# Side-chain choices in a nanobody against ribosomal protein bL12

How does a binder grip a surface where charged side chains, exposed backbone and greasy leucines lie side by side? Polar groups need new partners when they lose their water, while nonpolar ones need a close fit. That was the problem at this site on large ribosomal subunit protein bL12, from the Terrabacteria group.

Target sequence: MAELEKIMEELSELSVLEAADLVKMLEEKWGVSAAAAPVAVAVAGAATEEAVEEKTEFNVVIKDIGPMKIQVIKAVRQLTSLGLKDAKELAETADSNVLEGVGKTAAEEAKKLLEDAGATVELT

Starting nanobody: QLQLVESGGGLVQAGGSMRLSCAASGTISDYQMGWHRQAPGKQRELVAKIGLAIAYYDDSVKGRFTISRDNTKNTVYLQMNSLKVEDTAVYYCAASDLDSDEAAYWGQGTQVTVSS

Here is the predicted structure of the unmutated complex.
């Protein structure tokens, strides 16, 4: 398949819906081909694998509560509906999920709030 | 001092929907916000509570009620669907400091009456 011009012509004949369906079919086929996809990602950079790098759901994880434990516990309570006891337990547990399955903006705001309180936070 | 004013209560037929609002006189982003209710002859009970991201619901309302907040308007909402006669109560808005499990501020309450 050496002729990119022919491929371009065939893709230009697709409707928006057909193009979207083709993308879904390819994602399903390659969903388990991580070994091949990482090589292409390394070469093509962000243009080809932006969908892999652009997660839509994030977990906000406390890796280390830090020296200001009370402030982190308050930040956990601010983000959640937890009582003091449950928030303390969550904040003091390594690798605890404060938020699960939230959007990028919400995850980054929560991370900032927890980091401003003194915690080490990772988005996963 | 934070002042809370509830609105949106009234009479509604069983199976109906109603949305309560709670307007705060100041910034609510530093509080866990909640709705409580007190039915005739009963003690006040927690209905729902929400931080910035995560909500809690009492089992009796789970799946029917939705709490939300708008920090830019300093307002908290309770959307009540599939209302039952047993939901009849005075509904109170509450704000809890992050230092305590008990509410620091309460509204005056709004009556919700569900008729069969």
């Amino acid at each position: 398949m050496a002729e990119l011009e022919k491929i371009m012509e065939e893709l230009s004949e697709l409707s928006v819906l057909e193009a979207a369906d083709l993308v879904k079919m390819l994602e399903e086929k390659w969903g388990v081909s991580a070994a091949a996809a990482p090589v292409a990602v390394a070469v093509a950079g962000a243009a080809t694998e932006e969908a892999v790098e652009e997660k839509t759901e994030f977990n906000v994880v406390i890796k280390d509560i830090g020296p200001m434990k009370i402030q982190v516990i308050k930040a956990v309570r601010q983000l959640t509906s937890l009582g003091l006891k449950d928030a303390k337990e969550l904040a003091e547990t390594a690798d605890s999920n404060v938020l699960e399955g939230v959007g990028k903006t919400a995850a980054e705001e929560a991370k900032k709030l927890l980091e401003d309180a003194g915690a080490t936070v990772e988005l996963t | 001092q934070l002042q809370l004013v509830e609105s949106g209560g009234g009479l509604v037929q069983a199976g109906g929907s109603m949305r309560l609002s709670c307007a705060a006189s100041g910034t609510i982003s530093d509080y866990q916000m909640g709705w409580h209710r007190q039915a005739p002859g009963k003690q006040r009970e927690l209905v729902a509570k929400i931080g910035l991201a995560i909500a809690y619901y009492d089992d009796s309302v789970k799946g029917r009620f939705t709490i939300s907040r708008d920090n830019t308007k300093n307002t908290v909402y309770l959307q009540m669907n599939s209302l039952k006669v047993e939901d009849t109560a005075v509904y109170y808005c509450a704000a809890s400091d992050l230092d305590s499990d008990e509410a620091a501020y309460w509204g005056q309450g709004t009556q919700v009456t569900v008729s069969s």

All structures and outcomes here were computed, and nobody measured binding. Residues are numbered sequentially along each chain, not by an antibody scheme. A script chose the edits, and each variant was compared with the baseline, meaning the best design up to that point.

## 1. Ile54→Thr

In the binder's CDR2, Ile54 lay against target Thr80 and Leu99 and shared a backbone hydrogen bond with Leu79. With Thr introduced, predicted binding improved greatly, and this became the baseline.

Thr54 kept the backbone bond and traded the packing for a hydrogen bond to target Ser81's backbone. That apparently outweighed two side effects: binder Gly51 lost its bond to target Thr80, and binder Lys49 came near the like charge of target Arg77.

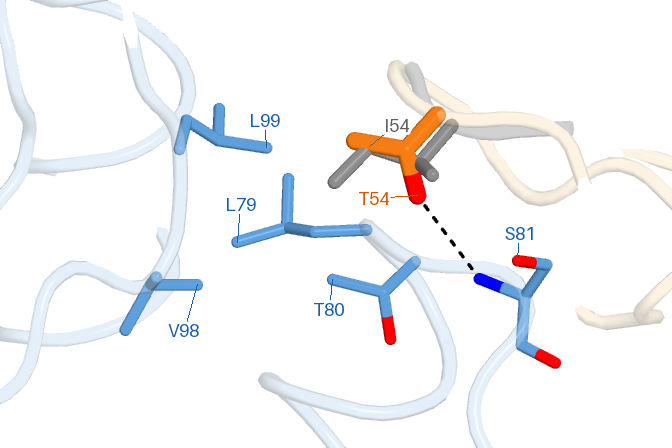
Ile54→Thr, with the old side chain gray, the new one orange, and target Leu79, Thr80, Ser81 and Leu99 blue. Each close-up shows one of several predicted models, with close polar atoms joined by dashes; the text goes by what most predictions agree on, which may be fewer bonds.

## 2. Leu52→Tyr

CDR2's Leu52 rested on target Gln78 and Leu79 and paired with their backbones. Bearing Tyr, the binder was predicted to bind far less strongly, so Leu stayed.

Tyr52 retained those contacts and added a hydrogen bond to Gln78, so the contacts did not explain the drop.

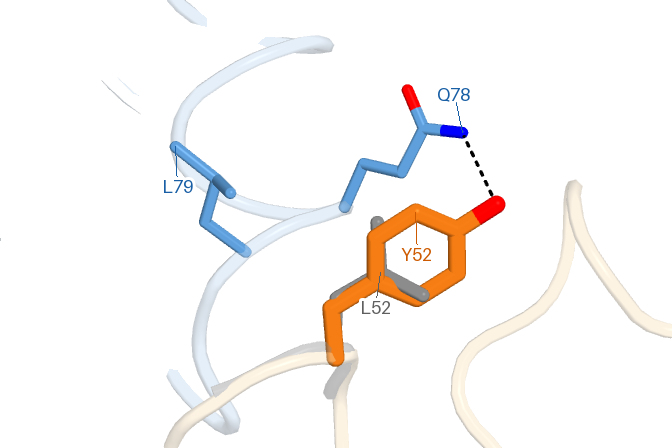
Leu52→Tyr beside target Gln78 and Leu79.

## 3. Ala55→Arg

Ala55 in CDR2 only grazed target Ser81. The computed change in binding with Arg was a decrease, and the edit was dropped.

Arg55 was just as peripheral. Extra positive charge may have been unwelcome at a site containing target Lys74 and Arg77, though no contact showed this.

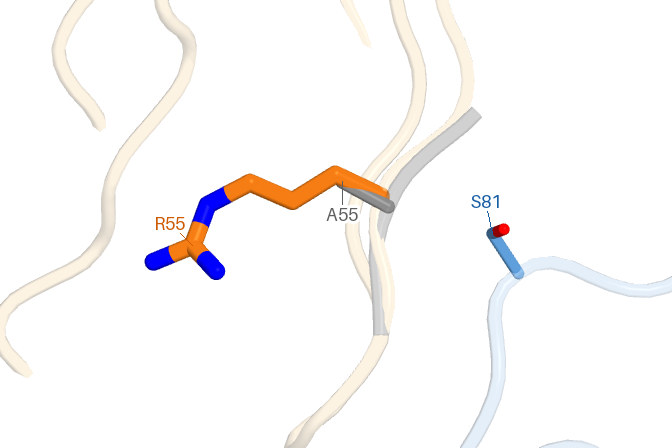
Ala55→Arg near target Ser81.

## 4. Ala53→Val and Thr54→Gly

Both CDR2 residues bonded to target Leu79's backbone, while Ala53 also touched target Leu99 and Thr54 bonded to Ser81. For this pair, the predicted verdict was unfavorable, and neither edit was kept.

Val53 made the same contacts as Ala, but Gly54 lost the Ser81 bond, and binder Leu52 lost its bond to Leu79. The missing hydroxyl was a plausible cause, although the edits were not separated.

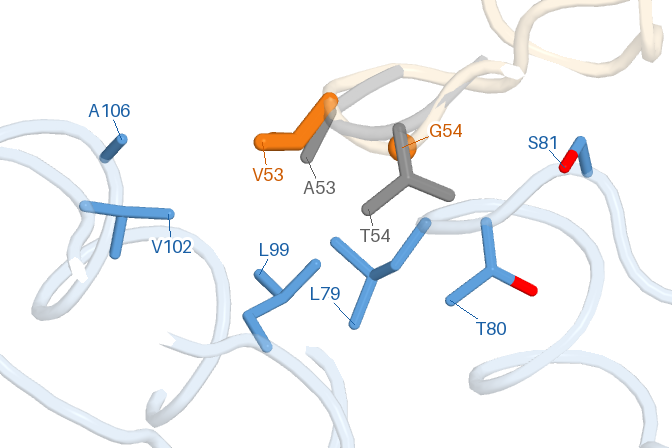
Ala53→Val and Thr54→Gly with target Leu79, Thr80, Ser81 and Leu99.

## 5. Ala53→Ile

Beyond its backbone bond, binder Ala53 offered just a methyl group to target Leu99. The Ile variant's modelled binding was stronger than the baseline's, and it was carried forward.

Ile53 kept the bond and reached both target Leu79 and Leu99, probably burying more nonpolar surface.

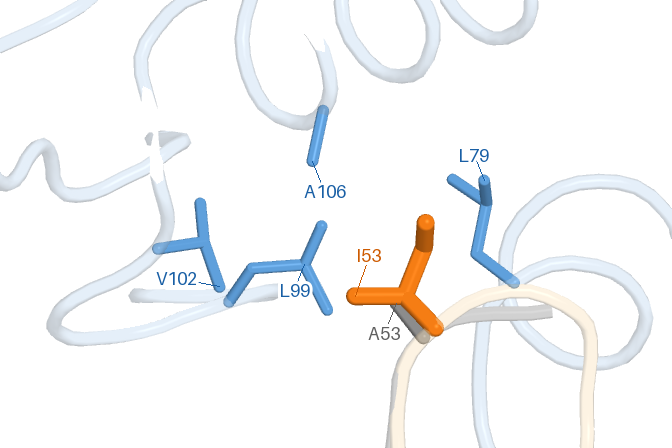
Ala53→Ile among target Leu79, Leu99, Val102 and Ala106.

## 6. Lys49→Asn and Asp101→Trp

CDR2's Lys49 leaned on target Ser81 and bonded to its backbone. CDR3's Asp101 formed a salt bridge with target Arg77, touched Leu84 and bonded to that leucine's backbone. The predicted outcome was a large loss of affinity, and the baseline stood.

Asn49 kept only the hydrogen bond, Trp101 kept only the packing, and binder Leu52 stopped packing against target Leu79. Losing the salt bridge probably hurt, but either edit could have contributed.

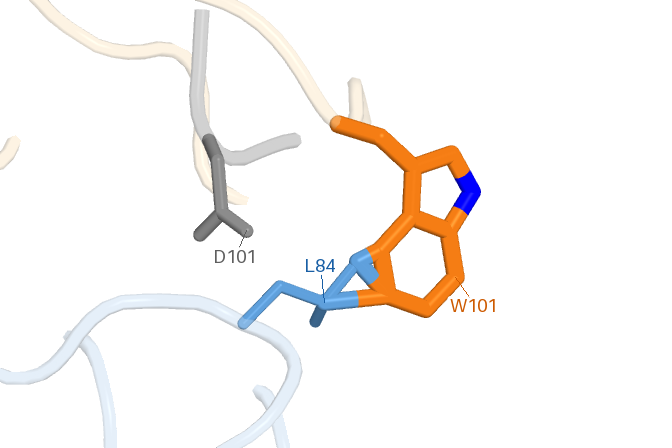
Asp101→Trp beside target Leu84, with the old binder laid onto the new pose.

## 7. Lys49→Gly

This time binder Lys49, with its hold on target Ser81, was edited alone. With Gly in its place, predicted binding weakened sharply, so Lys remained.

Gly49 scarcely reached Ser81, suggesting that the side chain's packing and hydrogen bond mattered.

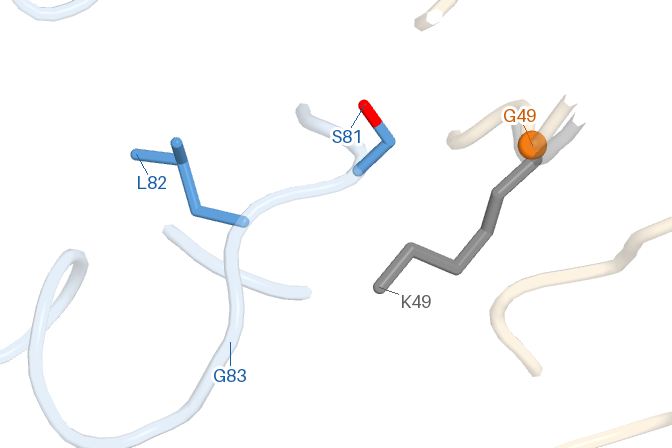
Lys49→Gly facing target Ser81, Leu82 and Gly83.

## 8. Leu98→Tyr

CDR3's Leu98 nestled against target Lys74, Arg77 and Gln78, with its backbone bonded to Arg77. Carrying Tyr, the binder was expected to bind much more weakly, and the edit was discarded.

Tyr98 lost the Gln78 contact, and binder Asp101 no longer packed against target Leu84. The ring was probably too bulky to settle on this helix face.

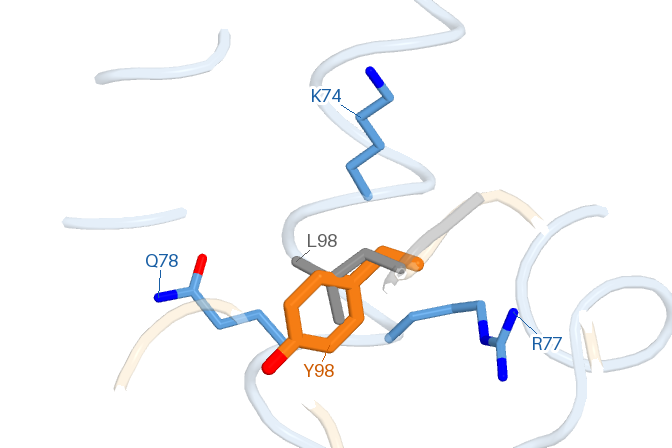
Leu98→Tyr against target Lys74, Arg77 and Gln78.

## 9. Lys49→Thr

The long binder Lys49, which reached target Ser81, was swapped for a short polar residue. The computed change was a decrease in binding, leaving the baseline as it was.

Thr49 only brushed Ser81. A hydroxyl was apparently no substitute for reach.

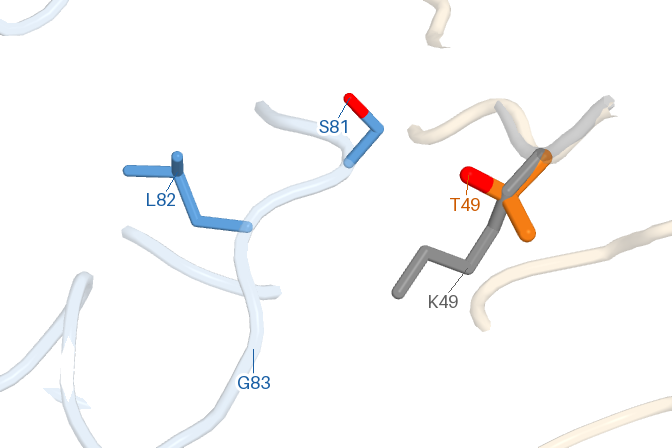
Lys49→Thr opposite target Ser81, Leu82 and Gly83.

## 10. Leu98→Asn

Binder Leu98, lying across target Lys74, Arg77 and Gln78, became an amide of similar size. The predicted verdict on binding was unfavorable, and Leu was retained.

Asn98 touched the same residues, but its backbone bond to Arg77 was gone, with binder Asp97 making one instead. The carbon stems of these target side chains likely preferred a nonpolar neighbor.

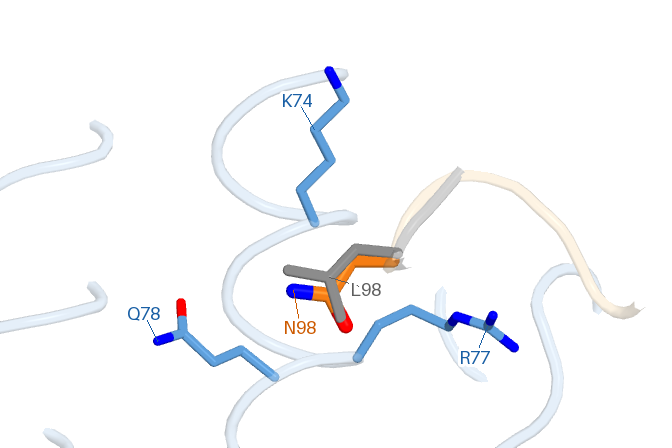
Leu98→Asn with target Lys74, Arg77 and Gln78.

## 11. Thr54→Asp

Binder Thr54 bonded to the backbones of target Leu79 and Ser81. The Asp variant's modelled binding was weaker than the baseline's, so it was set aside.

Asp54 touched target Thr80 but lost the Ser81 bond. Target Leu79 also lost its bond to binder Leu52 and its packing with Ile53. A carboxylate cannot donate a hydrogen bond as a hydroxyl can, which may have been the trouble.

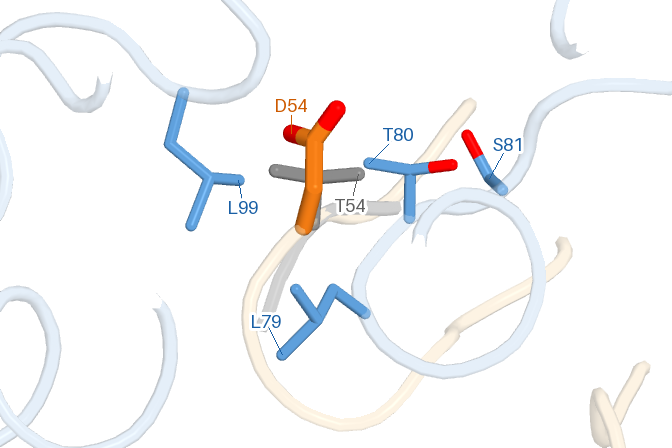
Thr54→Asp near target Leu79, Thr80, Ser81 and Leu99.

## 12. Ile53→Phe and Ala103→Pro

Binder Ile53 sat on target Leu79 and Leu99, while CDR3's Ala103 had no lasting contact. The predicted outcome was a gain of affinity, and both edits entered the baseline.

Phe53 covered both leucines and extended to target Ala106 and Glu109. Binder Thr54 exchanged its Leu79 bond for packing against Thr80, and Pro103 stayed off the target. The ring's wider coverage was a likely reason, but a proline effect on loop shape could not be excluded.

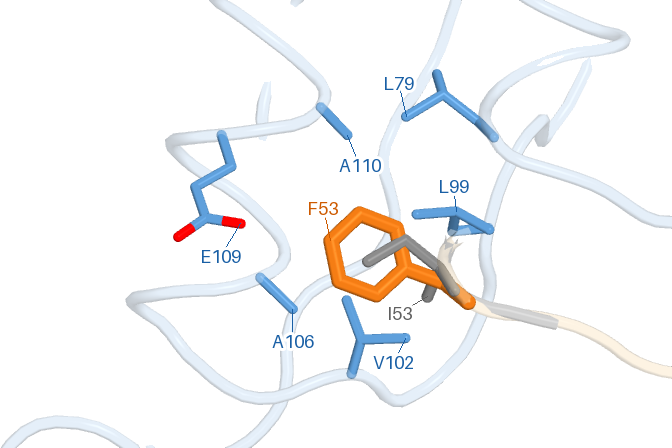
Ile53→Phe among target Leu79, Leu99, Ala106 and Glu109.

## 13. Leu98→Gln

Binder Leu98 still spanned target Lys74, Arg77 and Gln78. When Gln was introduced, predicted binding weakened, and the edit was not kept.

Gln98 preserved those contacts and added a hydrogen bond to Gln78, while binder Asp99 came off Lys74. The new bond probably failed to repay the cost of stripping water from an amide.

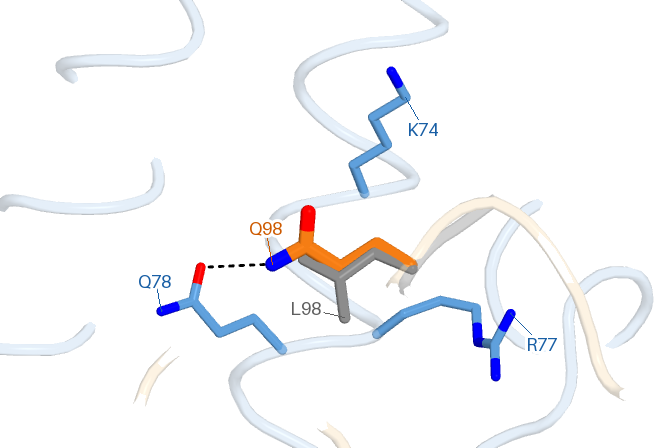
Leu98→Gln beside target Lys74, Arg77 and Gln78.

## 14. Gln32→Ala and Leu98→Tyr

CDR1's Gln32 bonded to the backbones of target Arg77, Thr80 and Leu82 and to Arg77's side chain, while binder Leu98 covered the adjoining helix. Bearing both edits, the binder was predicted to bind far less strongly, and neither was adopted.

No reliable bound arrangement emerged. Tyr98 had already fared badly alone, so the cost of removing Gln32's network remained uncertain.

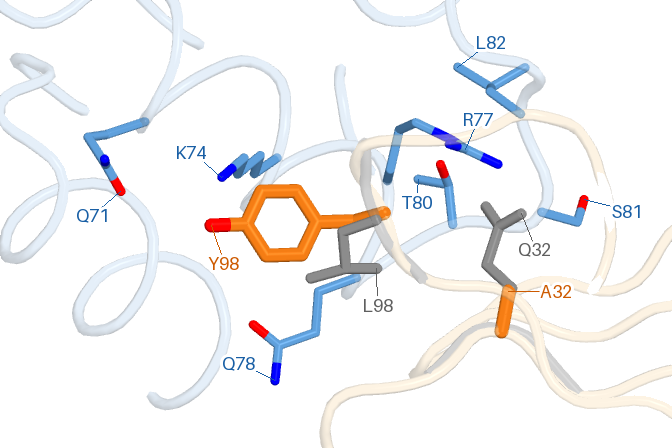
Gln32→Ala and Leu98→Tyr laid onto the earlier pose, near target Lys74, Arg77, Gln78, Thr80 and Leu82.

## 15. Thr54→Ala

Binder Thr54 now touched target Thr80 and bonded to Ser81's backbone. The computed change in binding with Ala was a decrease, so Thr stayed.

Ala54 kept the Thr80 contact and regained the backbone bond to target Leu79, but lost the Ser81 bond. Binder Asp99 also left target Lys74. Again the hydroxyl seemed to matter.

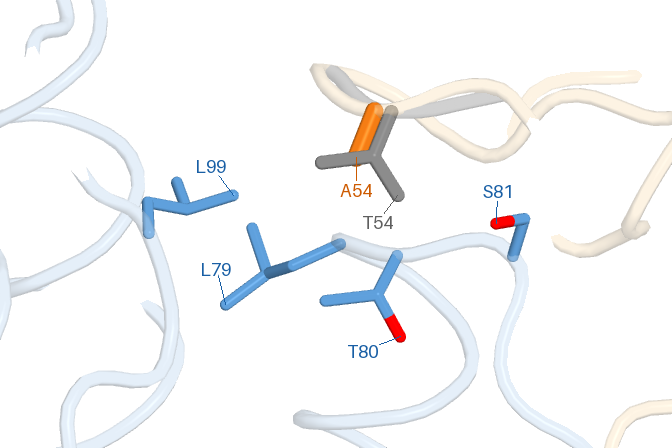
Thr54→Ala with target Leu79, Thr80, Ser81 and Leu99.

## 16. Gly51→Tyr and Ala55→Gly

CDR2's Gly51 skimmed target Gln78 through Ser81, and Ala55 grazed Ser81. Looking at the two edits together, the predicted verdict was strongly unfavorable, and both were dropped.

The binder could not be placed with confidence. A ring may not have fitted where glycine ran close to the target loop, although Gly55 could also have loosened CDR2.

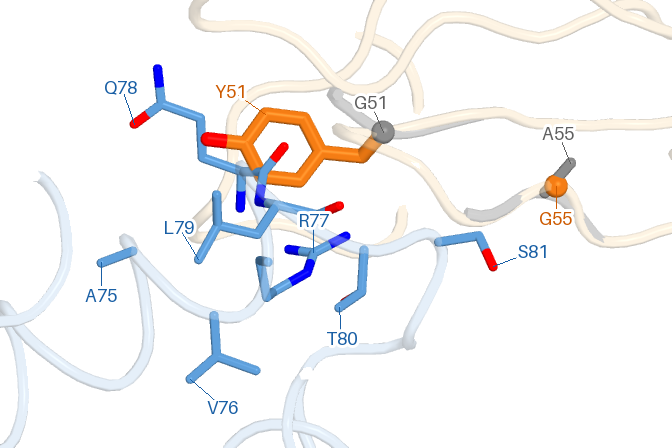
Gly51→Tyr and Ala55→Gly laid onto the earlier pose, along target Ala75 through Ser81.

## 17. Asp99→Phe

CDR3's Asp99, originally salt-bridged to target Lys74, by now simply rested against it. The Phe variant's modelled binding fell below the baseline's, so Asp remained.

Phe99 also touched Lys74, so the contacts offered no clear explanation. Lost electrostatic attraction was one possibility.

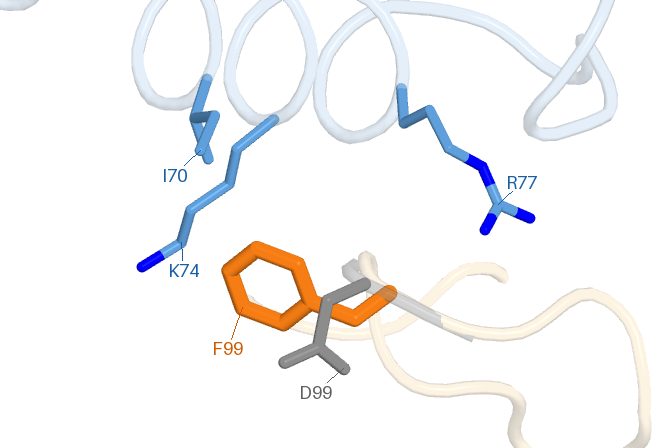
Asp99→Phe near target Ile70, Lys74 and Arg77.

## 18. Thr54→Ile

This edit restored the starting residue in place of binder Thr54, which contacted target Thr80 and Ser81. The predicted outcome was a loss of affinity, and the baseline held.

Ile54 lay against target Thr80 and Leu99, and binder Gly51 recovered its bond to Thr80. These contacts apparently could not replace the Ser81 hydrogen bond.

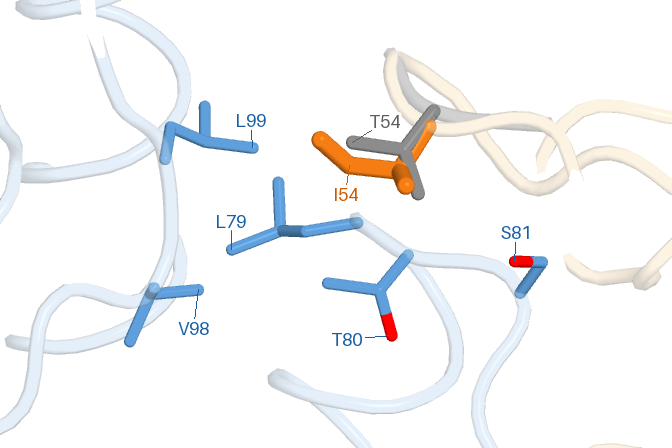
Thr54→Ile beside target Leu79, Thr80, Ser81 and Leu99.

## 19. Gly51→Tyr and Ala55→Thr

Binder Gly51 and Ala55 made only glancing contact around target Ser81. With Tyr and Thr introduced, predicted binding weakened greatly, and neither was kept.

Again there was no dependable pose. Tyr51, common to this variant and variant 16, was the natural suspect, though it was never tested alone.

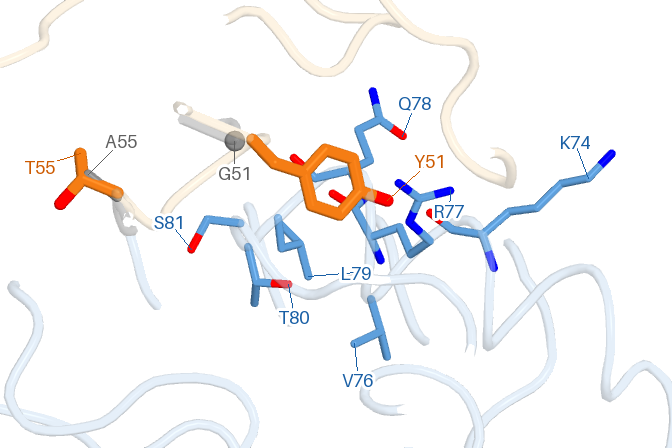
Gly51→Tyr and Ala55→Thr laid onto the earlier pose, along target Val76 through Ser81.

## What this target wants from a binder

The best design was variant 12, which differed from the start by Ala53→Phe, Ile54→Thr and Ala103→Pro. Its predicted binding was far better than the starting design's, and its interface was modelled with confidence.

Final sequence: QLQLVESGGGLVQAGGSMRLSCAASGTISDYQMGWHRQAPGKQRELVAKIGLFTAYYDDSVKGRFTISRDNTKNTVYLQMNSLKVEDTAVYYCAASDLDSDEPAYWGQGTQVTVSS

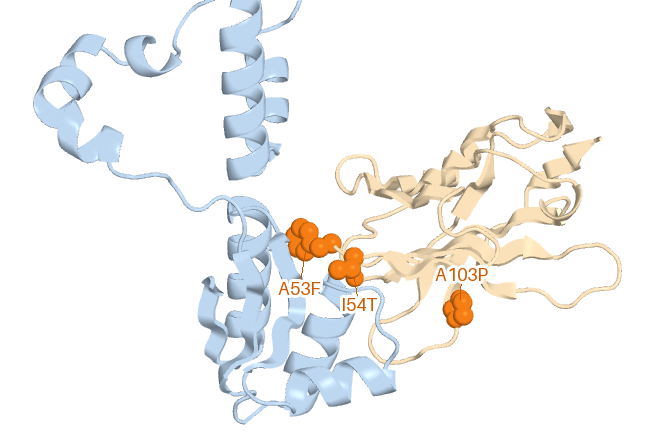
The final complex, with the target pale blue, the binder pale orange, and side chains that differ from the start as orange spheres.

The predictions favored a binder that satisfied the target's exposed backbone from Arg77 to Leu84. Binder Leu52 and Phe53 did so through their own backbones, joined by the amide of Gln32, the long side chain of Lys49 and the hydroxyl of Thr54. Asp101 also bonded to this stretch while pairing with target Arg77, although neither it nor Gln32 was edited alone.

Around that polar core, the predictions favored a large hydrophobe at binder position 53 over target Leu79 and Leu99, leucine at 98 against the helix, and aspartate at 99 near target Lys74. They disfavored shortening 49, removing the hydroxyl at 54, amides at 98, arginine at 55, and tyrosine at 52, 98 and probably 51. An added hydrogen bond was no guarantee of better predicted binding, as Tyr52 and Gln98 both showed.